Side chains at the interface of a minibinder and a bacterial hydrolase

The surface we looked at was a stretch of helix and loop on a bacterial L-2-amino-thiazoline-4-carboxylic acid hydrolase, where nonpolar side chains lay among charged ones. It was covered by a helical minibinder of 67 residues. Every structure, and every effect of a sequence change, was computed rather than measured.

The target sequence: MVRDEMTQAVRSAIEDRAMYLYLLFKEMQAAFGNEKAEAVARRAIFRYGQVKGRAGGPMRLPEDFVEHQMRPGRQEIFEKEVAERSSERCEIRFRYCPLVEAWKRLGATDQELAQLCDIAMEGDHGMLSDTPLELLVPATLAKGDPCCRLVVQLRK

The starting binder: NEFESFEEFKEFILGLMEMDDFIAKLAKTFVVEAFLKGDITREEMEEIAEDFSKEDKEEVYDMLAAQ

In silico complex, binder last:
């Protein structure tokens, strides 16, 4: 089996979902204004993350998050690498994001990319919300940084 | 370009199965297609499917039966 073809098929599926989110969000903005559209989207995506978090195994330490994110199929889709690994803090870097690529193709402005990326991060916050872990995102591809930086640590 | 071993392929599939139901459906399709193309054996396909839930395993065999 050709690995690159499978990776691209998965990326295409994620990109299609990203297009759906983008178009729905734009219609909500037009119908309800930016503030209400954003609040609804954030709440929905946070709850989606909670569902995904309950479906996955327990995460108690930063390294559990790393092992979850760095599974071979999951790693390759976003071109992930581990930048830091310790008992109190881990950092994963993403060099590719199918969501950002789909939104760019749809003509999203730099401001819209940053907004949509922030909204999408609610999913990761939702995933960790019932765990002792917290997520910080000091850099993102959507804001023009060279990679996304996802920092996971124990809540203090 | 290609998976270097069956174990790499298996780990790739299992990683995708953990993402969400939409991606998991695509992963099951990859397994069935790999078997039908001769890239993996029936025994290898069955080894991967043994790590699936009962529902996901049944779906793999349903996909095969539809062939």
């Amino acid at each position: 089996m050709v690995r690159d073809e499978m990776t691209q098929a998965v990326r295409s599926a994620i990109e299609d979902r990203a297009m759906y989110l983008y178009l729905l969000f734009k219609e909500m903005q037009a119908a309800f204004g930016n503030e209400k559209a954003e609040a609804v989207a954030r709440r929905a995506i946070f709850r989606y993350g909670q569902v995904k978090g309950r479906a996955g195994g327990p995460m108690r330490l930063p390294e559990d998050f790393v092992e979850h994110q760095m599974r071979p199929g999951r790693q390759e889709i976003f071109e992930k690498e581990v930048a830091e690994r310790s008992s109190e803090r881990c950092e994963i870097r993403f060099r590719y994001c199918p969501l950002v690529e789909a939104w760019k193709r749809l003509g999203a402005t730099d401001q819209e990319l940053a907004q949509l990326c922030d909204i999408a991060m609610e999913g990761d916050h939702g995933m960790l919300s019932d765990t002792p872990l917290e997520l910080l995102v000091p850099a993102t591809l959507a804001k023009g940084d060279p990679c996304c930086r996802l920092v996971v640590q124990l809540r203090k | 370009n290609e998976f270097e071993s069956f174990e790499e392929f298996k780990e790739f599939i299992l990683g995708l199965m953990e993402m969400d139901d939409f991606i998991a459906k695509l992963a099951k399709t990859f397994v069935v297609e790999a078997f039908l193309k001769g890239d993996i054996t029936r025994e290898e396909m069955e080894e991967i499917a043994e790590d699936f839930s009962k529902e996901d395993k049944e779906e793999v065999y349903d996909m095969l039966a539809a062939q």

A script chose the mutations. Each variant was built on the best design so far, the incumbent, and its mutations were carried forward only if it outranked that design.

We began with F12→Y and G15→N, which were predicted to make the binder bind worse. In its first helix, F12 had rested against target M6, G73 and E76, while G15 had only grazed target R71 and R74. The variant could not be placed reliably, so its contacts were unknown. Tyrosine's hydroxyl may have fitted poorly where a plain ring had sat.

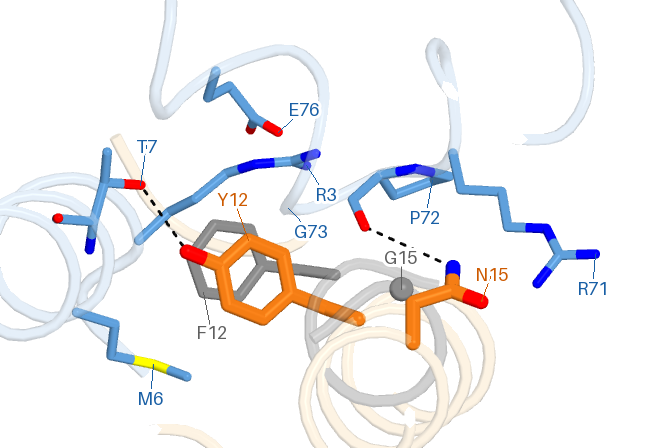
F12→Y and G15→N beside target M6, R71, G73 and E76, with old side chains in gray, new ones in orange and target residues in blue. Each close-up shows one of several predicted models, with close polar atoms joined by dashes; a bond that most other predictions lack is treated as absent in the text.

When E8→V and E11→I were made, predicted binding went down. Both sat in the first helix, where E8 had formed a salt bridge with target R3 and E11 had leaned on target P72. No dependable pose emerged. Valine cannot pair with arginine, and both replacements branch near the backbone, which helices tend to disfavor.

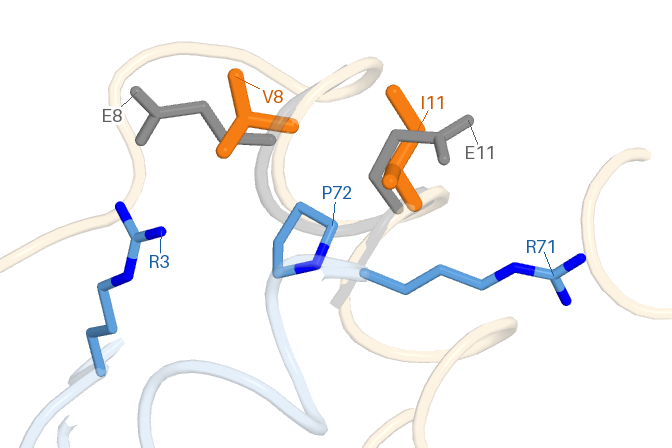
E11→I and E8→V near target R3, R71 and P72.

In silico, F3→M, L16→I and D20→T lowered affinity. F3, in the binder's opening loop, had covered target M1, R3 and M6. L16 had touched target V10 and G73, and D20, between the first two helices, had paired with target R17. With the new pose uncertain, the loss could not be assigned among them.

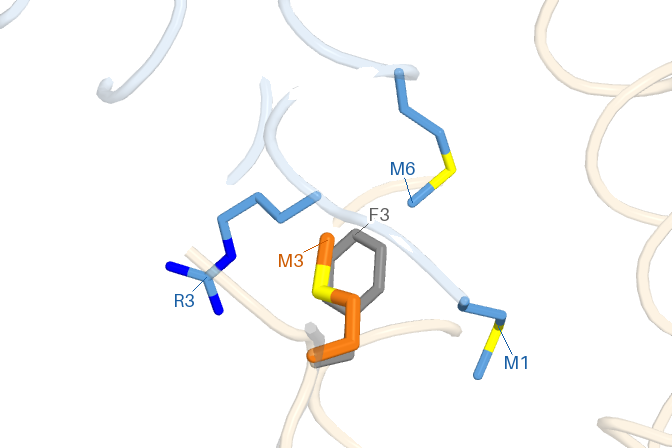
F3→M beside target M1, R3 and M6.

The pair E11→R and F30→L came out as affinity-reducing in the prediction. F30, in the second helix, had lain across target M6, A9 and V10, and leucine offered less surface to cover them. Arginine also reversed a binder charge beside target P72. Either could have mattered, as the variant had no trustworthy pose.

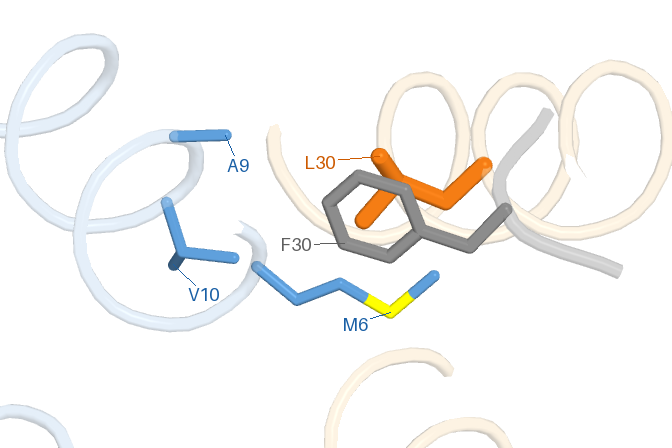
F30→L beside target M6, A9 and V10.

F3→I, E11→Q and I23→K were expected to make binding far worse. The binder lost its ring beside target M6 and its acid beside P72, and lysine replaced an isoleucine that had met target V10. Its placement was unresolved, but a charge against valine seemed a likely cost.

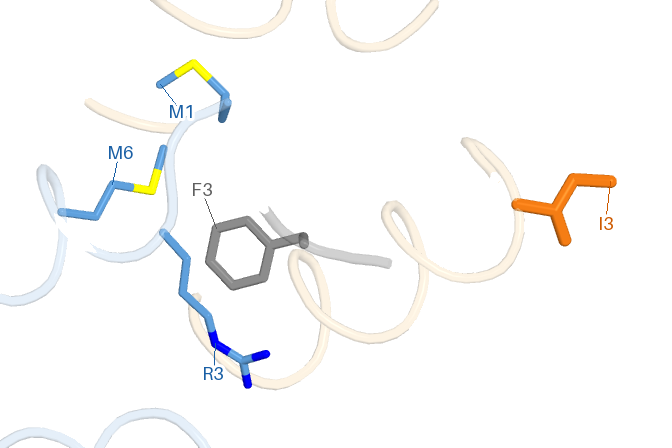
F3→I near target M1, R3 and M6, with the variant laid onto the earlier design's pose.

With N1→G, F9→L and F12→L, modelled binding fell sharply, and no clear pose remained. Binder N1 had made a backbone hydrogen bond with target R3, which glycine could in principle keep. F9 and F12 had both pressed on target M6, so shrinking them together plausibly left that methionine poorly covered.

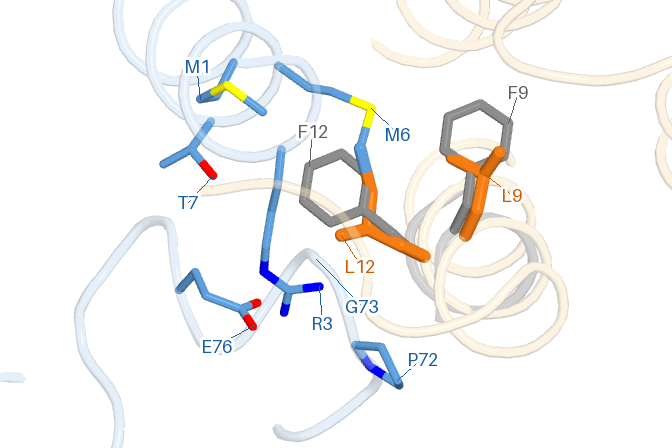
F12→L and F9→L near target M1, M6, G73 and E76.

The calculation gave M19→E, D20→W and F30→Q a much lower affinity. Binder M19 had lain along target R74, D20 had paired with R17, and F30 had covered M6, A9 and V10. The new arrangement was uncertain, though glutamine's polar amide looked ill suited to that nonpolar patch.

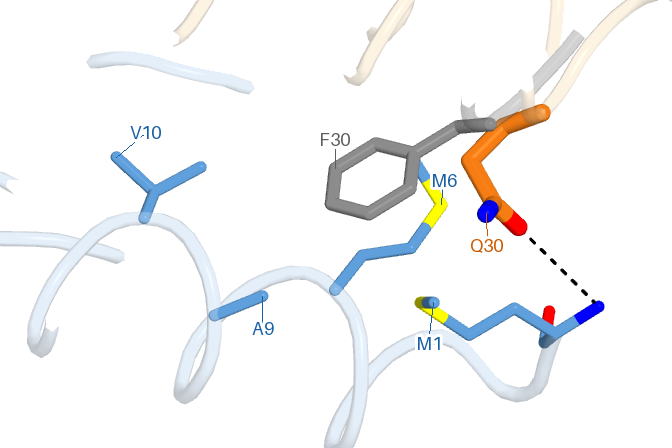
F30→Q near target M6, A9 and V10.

E2→K and F22→D were predicted to enhance affinity. F22, in the second helix, had touched target A13, whereas D22 formed a salt bridge with target R17. Binder D20 gained contacts with target R17 and K52, while A34 lost target M1. E2 had barely reached the target and K2 made no lasting contact, so the new charge pairs were the likelier explanation. This variant became the incumbent, carrying both mutations.

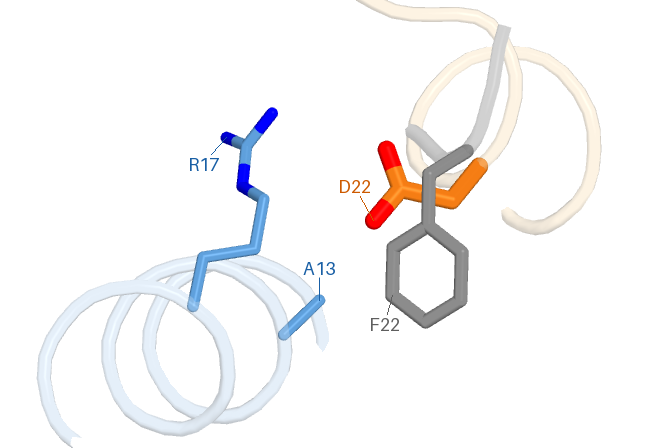
F22→D beside target A13 and R17.

G15→N, K54→G and K57→R left the binder predicted to bind less well. N15 reached target R71 and hydrogen-bonded to the backbone of P72, but binder F12 lost target E76, and E18 lost a backbone hydrogen bond to R74. Positions 54 and 57, in the fourth helix, had no steady target contact before or after, although glycine might have loosened that helix.

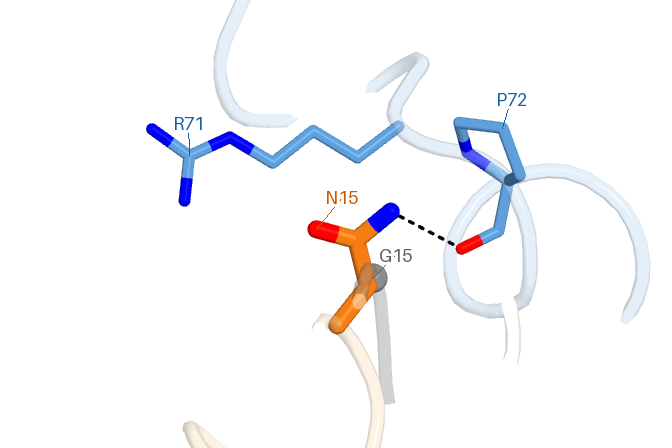
G15→N beside target R71 and P72.

On making N1→S, G15→N and E55→H, computed binding dropped. S1 kept the backbone bonds to target R3 and D4, and H55, like the glutamate before it, made no steady contact. N15 engaged target R71, P72 and R74, but the same F12 and E18 contacts disappeared. The new bonds may not have repaid those losses.

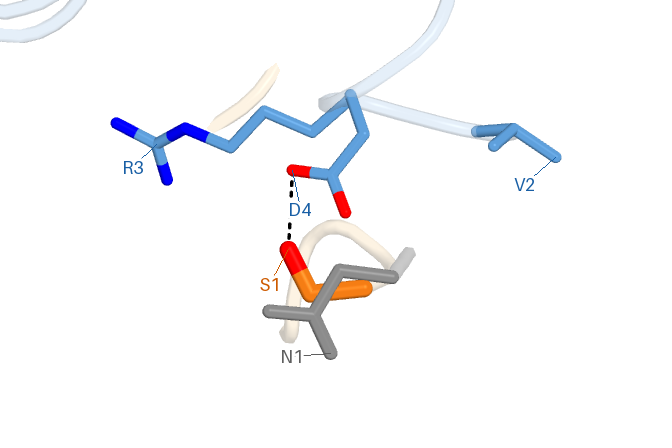
N1→S beside target V2, R3 and D4.

In silico, N1→S, G15→N and D20→G raised affinity greatly. S1 added a hydrogen bond to target D4, and N15 again met R71 and P72. Glycine gave up binder D20's salt bridges to target R17 and K52 and its hydrogen bond to Y48. Yet binder M19 now made a backbone hydrogen bond to R17, I23 settled against R17, and F12 gained P72. Binder L16 lost target G73, and E18 lost bonds to R71 and R74.

Since the previous variant shared the first two mutations, D20→G was the leading explanation, though E55→H also differed between them. Glycine may have let the loop turn more easily and made room around R17. All three mutations passed into the new incumbent.

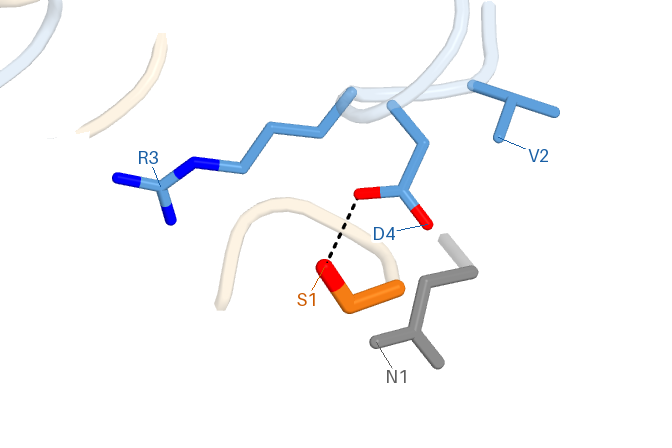
N1→S near target V2, R3 and D4.

G20→D, D22→E and E33→Q were judged strongly affinity-reducing by the prediction. D20 recovered its salt bridges and E22 still paired with target R17, while Q33 lost a faint contact with target M1. Despite gains elsewhere, binder M19 lost its backbone bond to R17, and L26 lost target A9. That fitted a preference for glycine at 20, without isolating it, and showed that more salt bridges need not mean a better design.

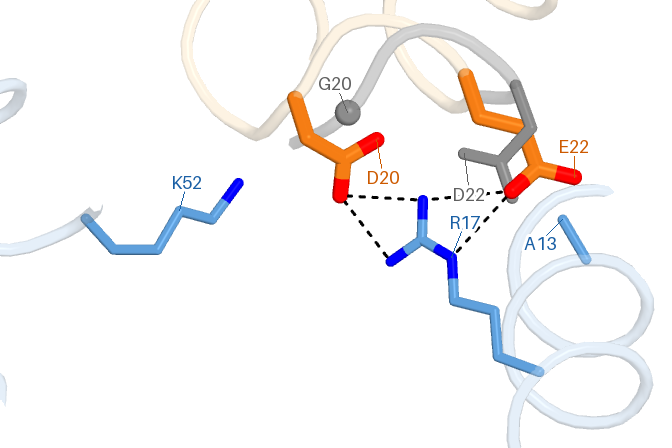
D22→E and G20→D beside target A13, R17 and K52.

M19→H, I23→E and F30→I were predicted to weaken binding severely, and the pose became indeterminate. Binder M19 had lain against target R74 and I77, I23 against V10, I14 and R17, and F30 against M6, A9 and V10. A charge at 23 was again suspect, as was the loss of nonpolar surface at the other two sites.

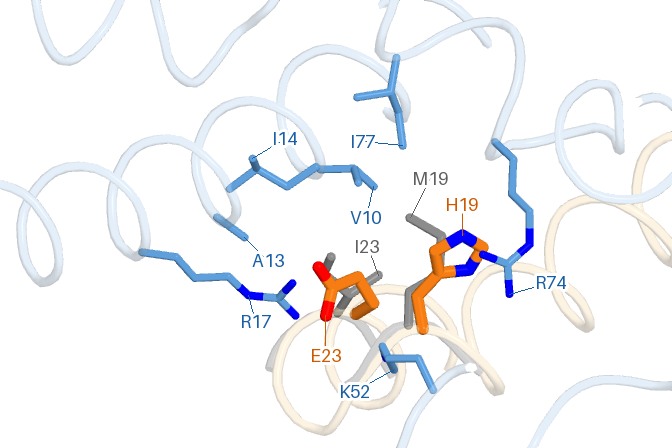
I23→E and M19→H near target V10, I14, R17, R74 and I77, with the variant laid onto the earlier design's pose.

With F12→W and L26→Y, expected binding went far down. Binder F12 had fitted among target M6, P72, G73 and E76, and L26 had sat on A9 and V10. No reliable pose showed what happened, but both replacements were larger and may have crowded the interface.

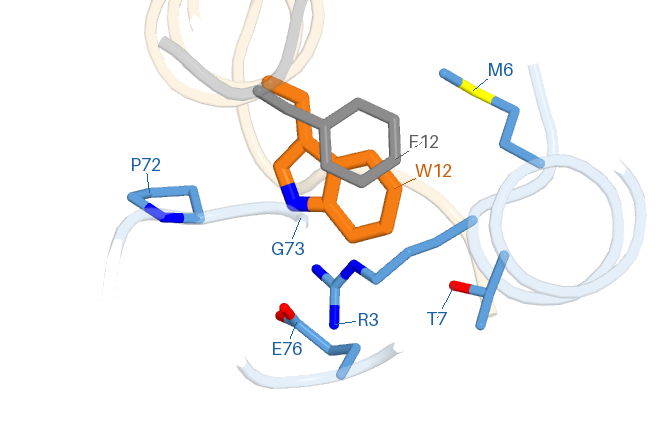
F12→W near target M6, P72, G73 and E76.

F3→W, F12→W and E33→I lowered computed affinity by a wide margin. W3 kept target R3 and M6, and W12 kept M6, P72 and G73 but lost E76. I33 made firmer contact with target M1, and binder E18 regained R71. These modest changes did not explain so large a fall, although tryptophan at 12 was common to this variant and the previous one.

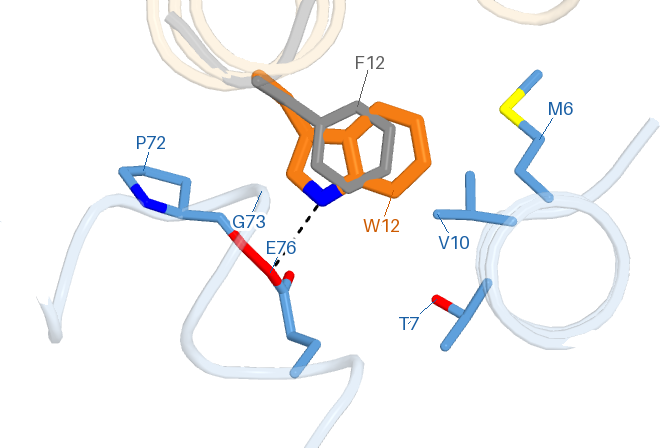
F12→W beside target M6, P72, G73 and E76.

The prediction marked F6→P, D21→F and E55→H as affinity-enhancing. These sat in the binder's first, second and fourth helices, and none touched the target steadily before or after. The only addition put binder E11 near target E67, a like-charge pairing, so the contacts offered no explanation. The variant became the incumbent with all three mutations.

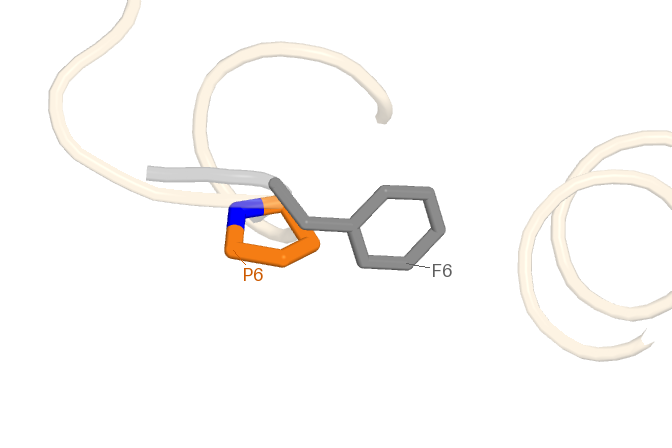
F6→P, with no target residue close enough to be drawn.

N15→E, E18→T and I23→D were expected to make the binder bind far worse. N15 had met target R71 and P72, and E18 had formed a salt bridge with target R74, which threonine could not replace. Aspartate put a charge where I23 had covered target V10 and I14. As with the other charges tried at 23, always alongside further mutations, no credible pose emerged.

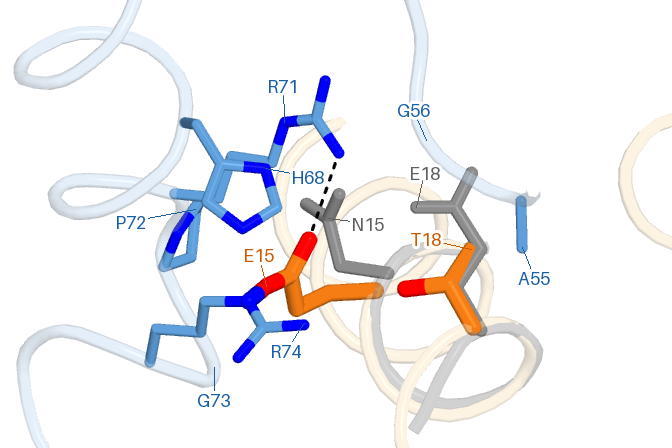
N15→E and E18→T near target R71, P72 and R74.

With L36→V and E44→Q, predicted binding stayed about the same. Neither site, in the binder's second and third helices, had steady target contact before or after. The proximity of binder E11 to target E67 disappeared without evident benefit, and the incumbent stayed.

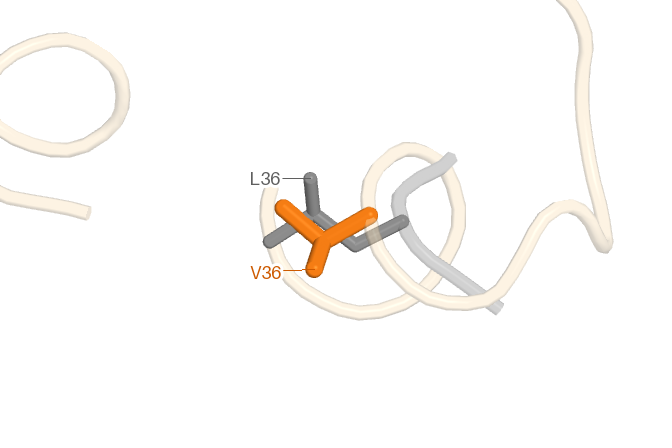
L36→V, with no target residue near enough to be drawn.

The best design overall therefore carried N1→S, E2→K, F6→P, G15→N, D20→G, D21→F, F22→D and E55→H. Its interface was modelled with confidence, and it was predicted to bind far better than the start.

Its sequence: SKFESPEEFKEFILNLMEMGFDIAKLAKTFVVEAFLKGDITREEMEEIAEDFSKHDKEEVYDMLAAQ

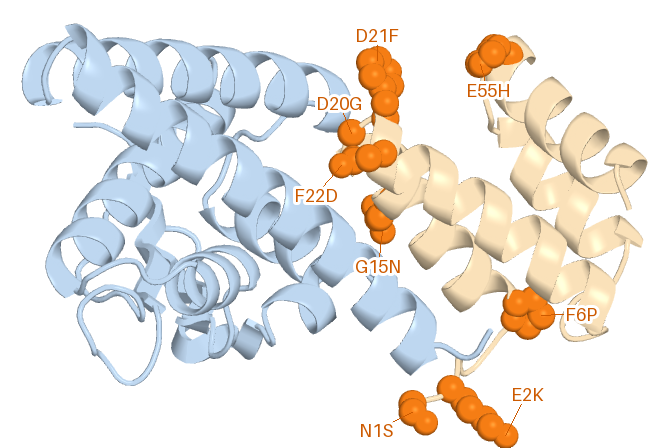
The whole final complex, with the target in pale blue, the binder in pale orange and side chains that differ from the start as orange spheres.

So what did this target want? Mutations always came in groups, so preferences at single positions remained inferences. The predictions favored a nonpolar core, with phenylalanines at binder positions 3, 9, 12 and 30 around target M6, L16, I23 and L26 over target V10, and M19 against target R74 and I77. Around it, they favored binder acids facing target arginines: E8 with R3, E18 with R74 and D22 with R17. Glycine at 20 appeared to suit the loop beside R17, and N15, bonded to the backbone of target P72, was favored only in its company.

The predictions argued against charge at binder position 23, against larger or smaller replacements for F12, and against giving up the rings at 3, 9 and 30. They also disfavored restoring aspartate at 20 for its salt bridges, since the better designs had the binder's backbone and I23 meeting target R17 alongside D22.